Designing a nanobody against dihydroneopterin aldolase

Our target is an archaeal dihydroneopterin aldolase: MAENTITERDNVFFEAGIKLGALYHQFTGSPVSLKTVESLETAIAQSISVQPCVEQITVSIDRDMVRSKLNDEFGYCELEGRMLNVQIDVKYGSVRAHVSMEFNKELDYPLMKIDKVY

Our starting binder is this nanobody, numbered sequentially along its chain, as the target is: QVQLQESGGGLVQAGGSLRLSCTTSGRTSDGFLLSWFRQAPGEEREFVGAIAWDGAFPYYADSVKGRFTISRDNAKNTFYLQMNSLKTEDTAVYYCAALKPTGGRIINADAYWGQGTQVTVSS

Backbone model:
Amino acid sequence: MAENTITERDNVFFEAGIKLGALYHQFTGSPVSLKTVESLETAIAQSISVQPCVEQITVSIDRDMVRSKLNDEFGYCELEGRMLNVQIDVKYGSVRAHVSMEFNKELDYPLMKIDKVY
Amino acid sequence: QVQLQESGGGLVQAGGSLRLSCTTSGRTSDGFLLSWFRQAPGEEREFVGAIAWDGAFPYYADSVKGRFTISRDNAKNTFYLQMNSLKTEDTAVYYCAALKPTGGRIINADAYWGQGTQVTVSS
Repeated sequence: MAENTITERDNVFFEAGIKLGALYHQFTGSPVSLKTVESLETAIAQSISVQPCVEQITVSIDRDMVRSKLNDEFGYCELEGRMLNVQIDVKYGSVRAHVSMEFNKELDYPLMKIDKVY
Repeated sequence: QVQLQESGGGLVQAGGSLRLSCTTSGRTSDGFLLSWFRQAPGEEREFVGAIAWDGAFPYYADSVKGRFTISRDNAKNTFYLQMNSLKTEDTAVYYCAALKPTGGRIINADAYWGQGTQVTVSS
């Protein structure tokens, strides 16, 4: 049975998905080292935090995974989605959502999911 | 409190170059992420690029990679956006920003912003 009405709940999930996708597309492949990981976390968070509907964001890059991937000659690697732990609070109208991206070992995949709707 | 002022905006033909400057009122060489954003009419403000306190390579949005370069001169409390191979879609108000991260997460982006400078790229 098809639903004809687009709700604020539908829109908050759409906005959340856009933000996670934009973050992934924009920043994976960026050079990162153990010296620069904090500044990359900060740059990612700032870039997303100015976008509409975003109330707060936390970005953490797995330092152990960065260390394991470093280029021996220059000491940097490319940021991969599996290194990212991201949490975003999004609001659309009266509805809020908490969404996340984090590596899921069982699926071998950086899983994006809806954690909570308010 | 940090105050920022952009300069160097103007009218330029497509394919041309322009250099924007952002001068800060205080020392921003330690612990600040220095960023450029832009906003075209009717669109949302978008990330252009950033240069960090720690010697990282500058970060760039995909739309400007290879054409734009960020640099800084700590002695002058100034950082720059060199824009080459300009396209009409680069037309926007350009903003500089300085952010000092706090607490390991960002809530409602606590950045200092400039007032903006207009860049217009004509065909």

Every structure and every effect on binding here is a computed prediction, and none has been measured.

We begin with L99V, in the binder's CDR3, and the mutant ranks far worse than the starting design. Leu99 rests against Thr42 and Gln46 on a target helix. With the shorter valine, the nanobody cannot be placed reliably, so perhaps this design needs the reach of leucine. The starting design remains our incumbent, the best so far.

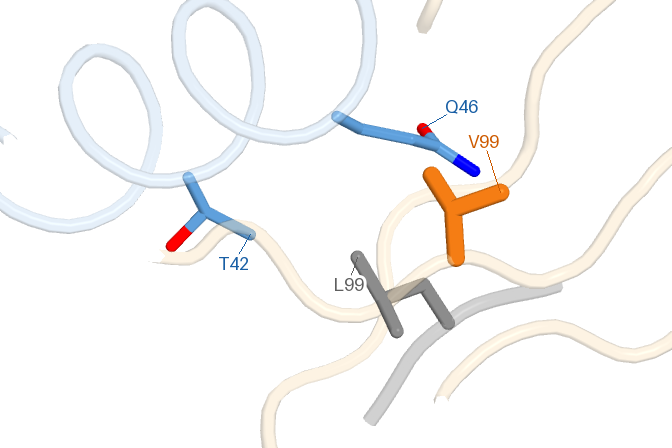
L99V is overlaid on the earlier pose, with the old side chain gray, the new one orange, and target Thr42 and Gln46 blue. The close-ups each come from a single predicted structure, whose polar contacts are dashed; the description keeps to bonds found in a majority of the models.

Further along CDR3 we have I106W, which also ranks far worse. Ile106 lies against the target's Thr42 and Ala45, while its backbone hydrogen-bonds to that of Ile57 in a target strand. The mutant gives no dependable complex. A reasonable inference is that tryptophan is too bulky for this spot between helix and strand.

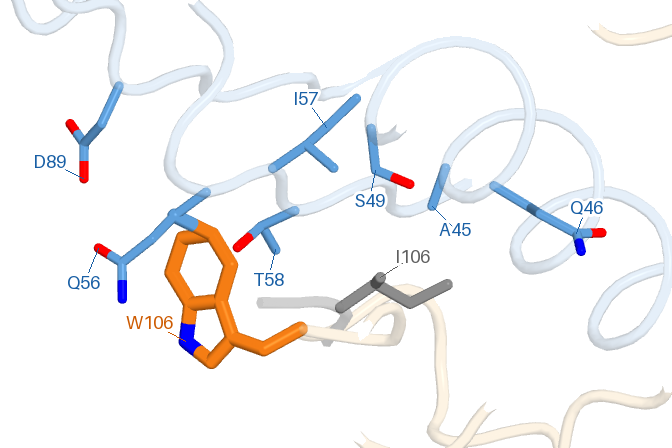
I106W is shown among target residues including Ala45, Gln46, Ser49 and Ile57.

Now take P101M, I106V and A111I together, all in CDR3. This mutant ranks better. Where Pro101 touched the target's Thr42, the longer, flexible methionine reaches Glu38 and Ser39 as well. Val106 keeps the backbone bond to target Ile57 and shifts its contacts along the helix to Ala45, Gln46 and Ser49. Ile111 settles against target Gln46, which alanine only grazed. Elsewhere, the binder's Arg105 gains a hydrogen bond to target Gln56, while its Trp53 and Phe57 lose contacts. The loop seems to fit the helix more fully, though we cannot credit any single mutation. All three go into the new incumbent.

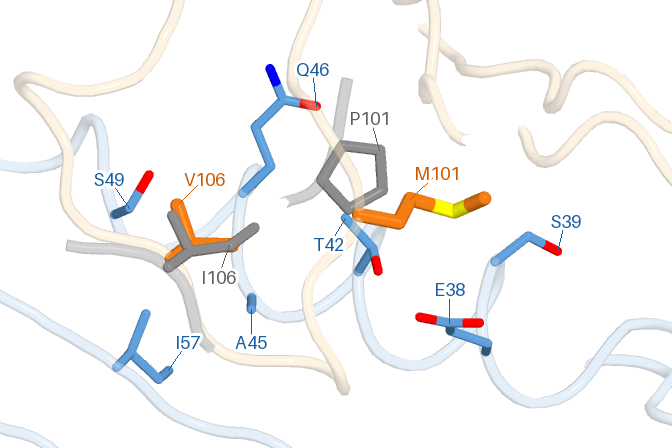
I106V and P101M appear with target Glu38, Ser39, Thr42, Ala45, Gln46, Ser49 and Ile57.

With G104K, R105D and V106L, the design ranks far worse. This stretch of CDR3 runs alongside the target strand: Gly104 and Val106 pair with the backbones of target Val59 and Ile57, and Arg105 engages target Gln56 and Thr58. No trustworthy arrangement emerges for the mutant. Losing glycine's flexibility, reversing a charge near an acidic target surface, or enlarging the valine could each contribute.

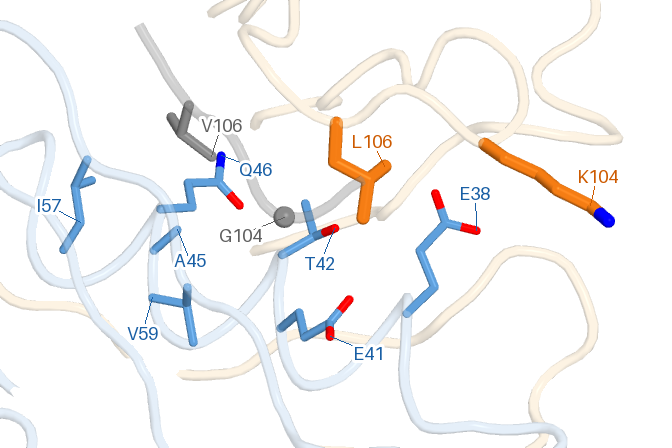
V106L and G104K are overlaid on the earlier pose near target Glu41, Thr42, Ala45, Ile57 and Val59.

Next come A56D in CDR2 and T102E in CDR3, and the pair ranks better. The local contacts do not explain why. Asp56 loses alanine's faint touch on target Thr36, and Glu102 only brushes target Glu38, as threonine did. The gains lie elsewhere: the binder's Tyr59 leans on target Ser39, and its Asn108 hydrogen-bonds to the backbones of target Ser49 and Glu55. The effect may be indirect, and we carry both mutations forward.

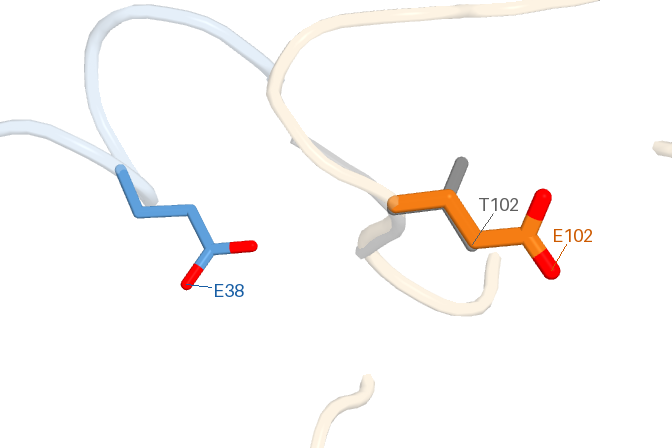
T102E is shown beside target Glu38.

The CDR3 combination M101I, V106I and I111V ranks far worse than this incumbent. Ile101 and Ile106 meet the same target residues as their predecessors, and position 111, by now only in light contact, skims just target Gln46. Despite some new aromatic contacts elsewhere, the binder's Tyr59 loses its bond to the backbone of target Thr36 and its contact with Ser39, while its Arg105 leaves target Thr58. Small changes of shape may be shifting how the whole nanobody sits.

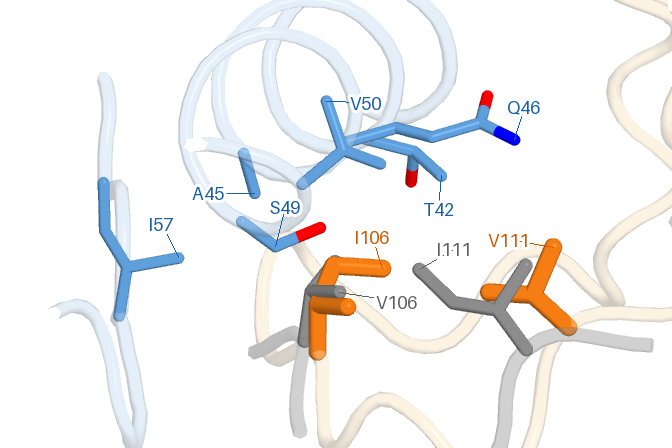
V106I and I111V appear with target Thr42, Ala45, Gln46, Ser49, Val50 and Ile57.

What about V106I with I107T and A109G? That mutant ranks far worse too. Ile106 holds on to the target's Ala45 and Ile57 but gives up Gln46 and Ser49. Thr107 still meets target Gln56, and position 109 has no lasting contact either way. The binder's Arg105 again leaves target Thr58, and its Asn108 loses the bond to target Ser49. Suspicion falls on the larger side chain at 106, although its companions could also unsettle the loop.

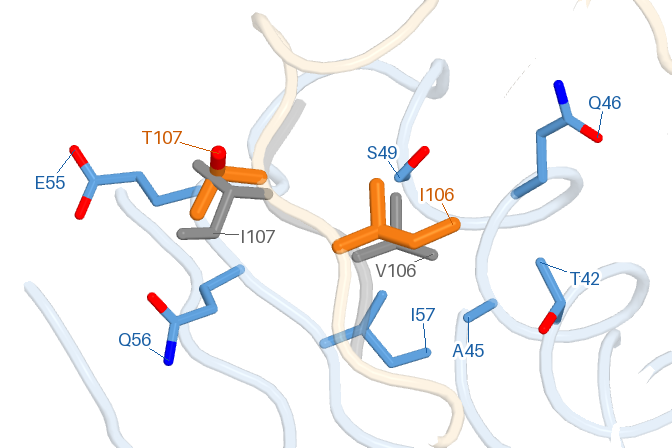
V106I and I107T are shown with target Ala45, Gln46, Ser49, Gln56 and Ile57.

Over in CDR2, Y59F ranks about the same as the incumbent. Removing the hydroxyl removes the hydrogen bonding to target Thr36, but the ring still lies against target Ser39 and Leu40. The binder's Asn108 also loses its bond to target Ser49. These polar links appear dispensable here, perhaps because water can satisfy the same groups. With nothing gained, tyrosine stays.

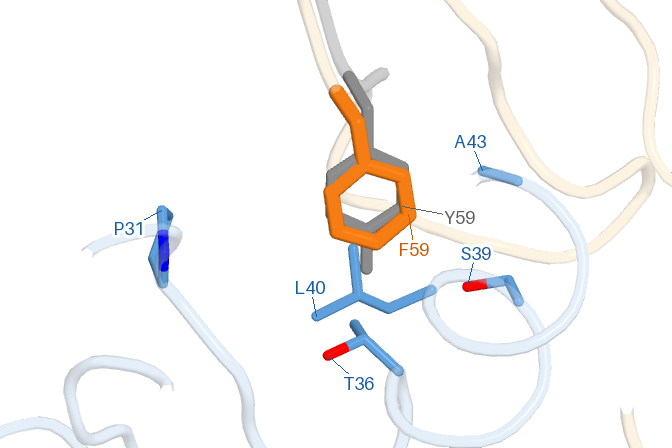
Y59F is shown with target Pro31, Thr36, Ser39, Leu40 and Ala43.

Combining F57T in CDR2 with M101Y and G104K in CDR3 gives a mutant that ranks far worse. Thr57 scarcely reaches target Thr36, where the phenyl ring rested. Tyr101 keeps target Ser39 and Thr42 but drops Glu38. Lys104 loses glycine's backbone bond to target Val59 and merely grazes Ile57, and neighbouring CDR3 residues shed contacts as well. Fraying of the strand pairing is a plausible cause, but we cannot separate the three mutations.

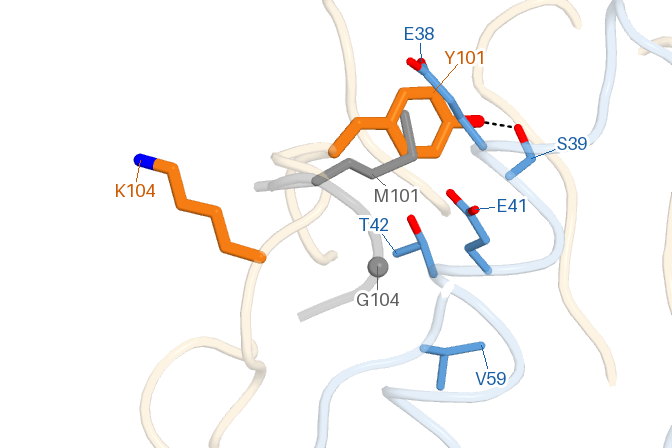
M101Y and G104K appear with target Glu38, Ser39, Glu41, Thr42 and Val59.

Then we have S35Q in CDR1, with G104V and N108H. The result ranks far worse, and has no convincing position on the target. Each replaced residue made hydrogen bonds: Ser35 to target Gln46, Gly104 to target Val59, and Asn108 to target Ser49 and Glu55. Notice that replacing Gly104 again accompanies a large drop, though always alongside other changes.

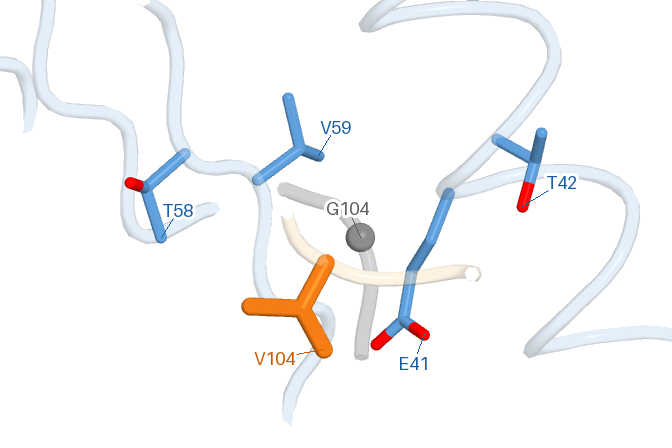
G104V is shown near target Glu41, Thr42, Thr58 and Val59.

N108Y, on its own, ranks about level with the incumbent. The hydrogen bonds to the backbones of target Ser49 and Glu55 disappear, while the new ring lies against target Val50 and the binder's Ile111 closes in on target Gln46. Nonpolar contact may be making up for the lost bonds. We keep the asparagine.

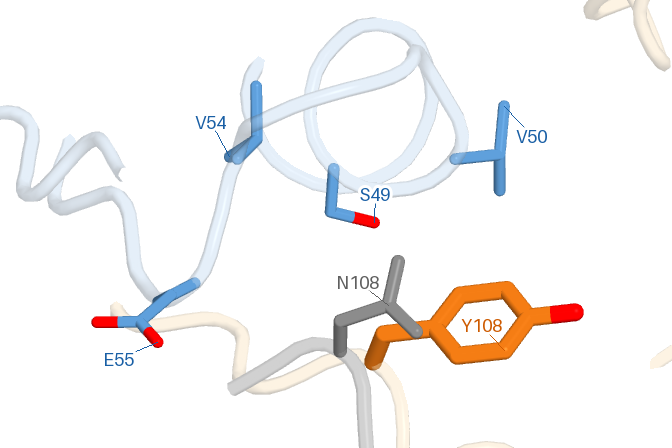
N108Y appears with target Ser49, Val50, Val54 and Glu55.

G103L, also in CDR3, ranks worse. The backbone hydrogen bond to target Glu38 is present before and after, so the contacts offer no explanation. Glycine can adopt backbone angles that leucine finds costly, and the loop may need that freedom here.

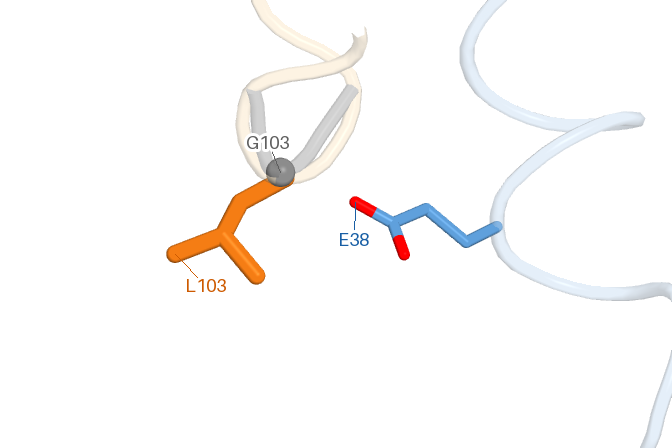
G103L is shown beside target Glu38.

Now L99V is made on the current incumbent, and it ranks better. Leu99 was resting on target Gln46, whereas valine only skims Thr42 and Gln46, and the binder's Gly103 loses its bond to target Glu38. Added contact therefore cannot be the reason. Remember that this same mutation ranked far worse in the starting design. Perhaps the remodelled CDR3 sits more comfortably around a smaller residue; in any case, the value of a mutation depends on the sequence around it. Val99 joins the incumbent.

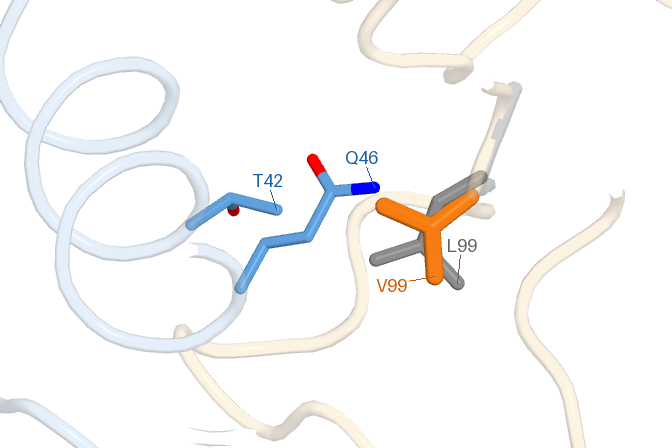
L99V is shown with target Thr42 and Gln46.

V106I and I111A restore two starting residues, and the mutant ranks far worse. In the incumbent, Val106 bridges the target's helix and strand, while Ile111 lightly touches target Gln46, Ser49 and Val50. With both reverted, the prediction cannot settle on a complex. This echoes the first mutant, which also combined Val99 with Ile106 and Ala111, and suggests that Val99 depends on Val106, Ile111 or both.

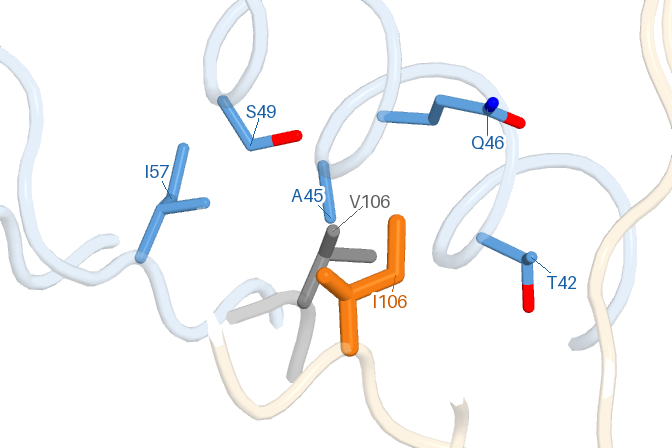
V106I appears with target Thr42, Ala45, Gln46, Ser49 and Ile57.

With N108W, the design ranks worse. Like tyrosine, tryptophan trades the hydrogen bonds to target Ser49 and Glu55 for contact with Val50, and the binder's Val99 now meets target Gln46 more fully. The bigger ring may be harder to accommodate, although tyrosine was tested before Val99 arrived, so the comparison is imperfect.

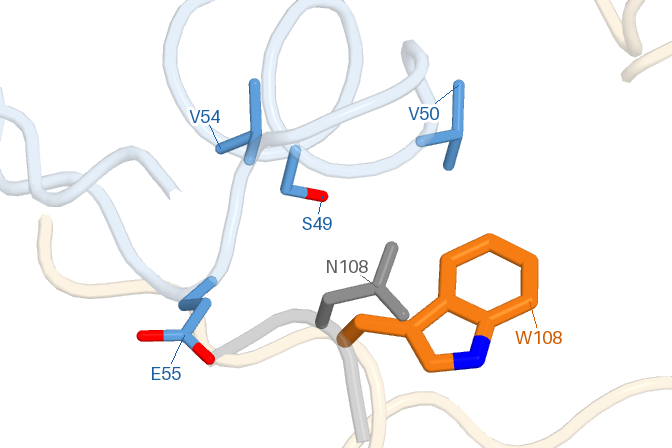
N108W is shown with target Ser49, Val50, Val54 and Glu55.

Pair L33A in CDR1 with I111A in CDR3, and the mutant ranks far worse. Leu33 covers Ser39, Thr42 and Ala43 on the target helix, and Ile111 grazes that helix further along. With both trimmed to alanine, no reliable placement is found. Lost nonpolar coverage is a likely cause, but we cannot apportion it between them.

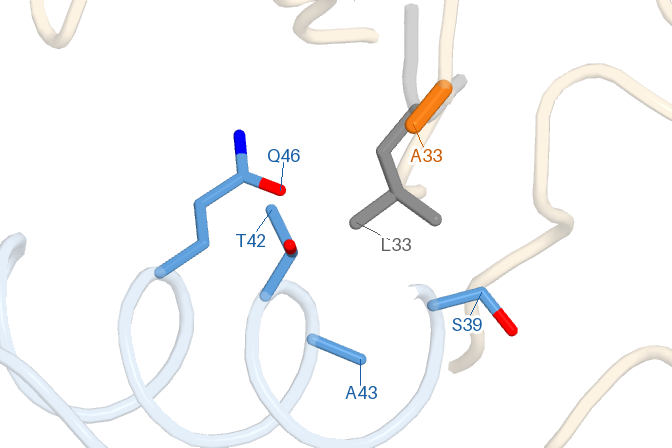
L33A is overlaid on the earlier pose with target Ser39, Thr42, Ala43 and Gln46.

N108D ranks worse than the incumbent. Aspartate is about the size of asparagine, yet it loses the hydrogen bonds and stays only loosely near target Ser49, Val50 and Glu55. Its side chain cannot donate a hydrogen bond to a backbone carbonyl, and its charge may be unwelcome beside Glu55. Unlike tyrosine, it offers no ring in compensation.

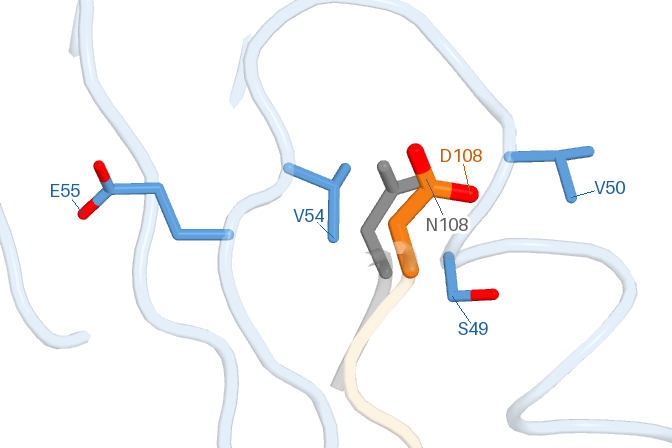
N108D appears with target Ser49, Val50, Val54 and Glu55.

The best design overall carries A56D, L99V, P101M, T102E, I106V and A111I. It ranks far better than the start, and its interface is predicted with confidence. Here is its sequence: QVQLQESGGGLVQAGGSLRLSCTTSGRTSDGFLLSWFRQAPGEEREFVGAIAWDGDFPYYADSVKGRFTISRDNAKNTFYLQMNSLKTEDTAVYYCAAVKMEGGRVINADIYWGQGTQVTVSS

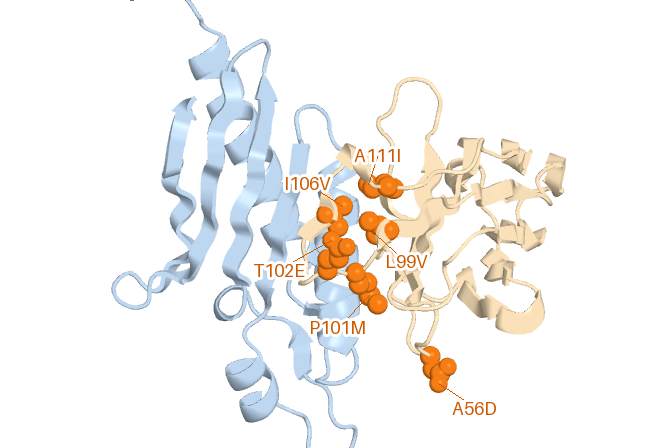
The final complex is shown with the target pale blue, the binder pale orange, and side chains that differ from the start as orange spheres.

So what does this target want? The predictions favor a binder that covers its helix and pairs with the neighbouring strand. The binder's Gly104, Val106 and Asn108 supply that pairing, to target Val59, Ile57 and Glu55, while its Arg105 and Ile107 engage target Gln56. Along the helix, the favored design uses nonpolar side chains at Leu33, Phe37, Phe47, Met101 and Trp113, an aromatic ring at 59 whose hydroxyl seems optional, and a small polar Ser35 facing target Gln46. Several of these were never varied alone, or at all.

Within CDR3, the predictions favor flexible Met101, compact Val106 and Ile111 as a set, and valine at 99 is favored only in the background that includes them. They favor keeping glycine at 103 and probably 104, and asparagine at 108, where tyrosine is tolerated in the one background tested. For better predicted binding, avoid tryptophan or aspartate at 108, avoid trimming 33 and 111 together, and be wary of anything larger than valine at 106.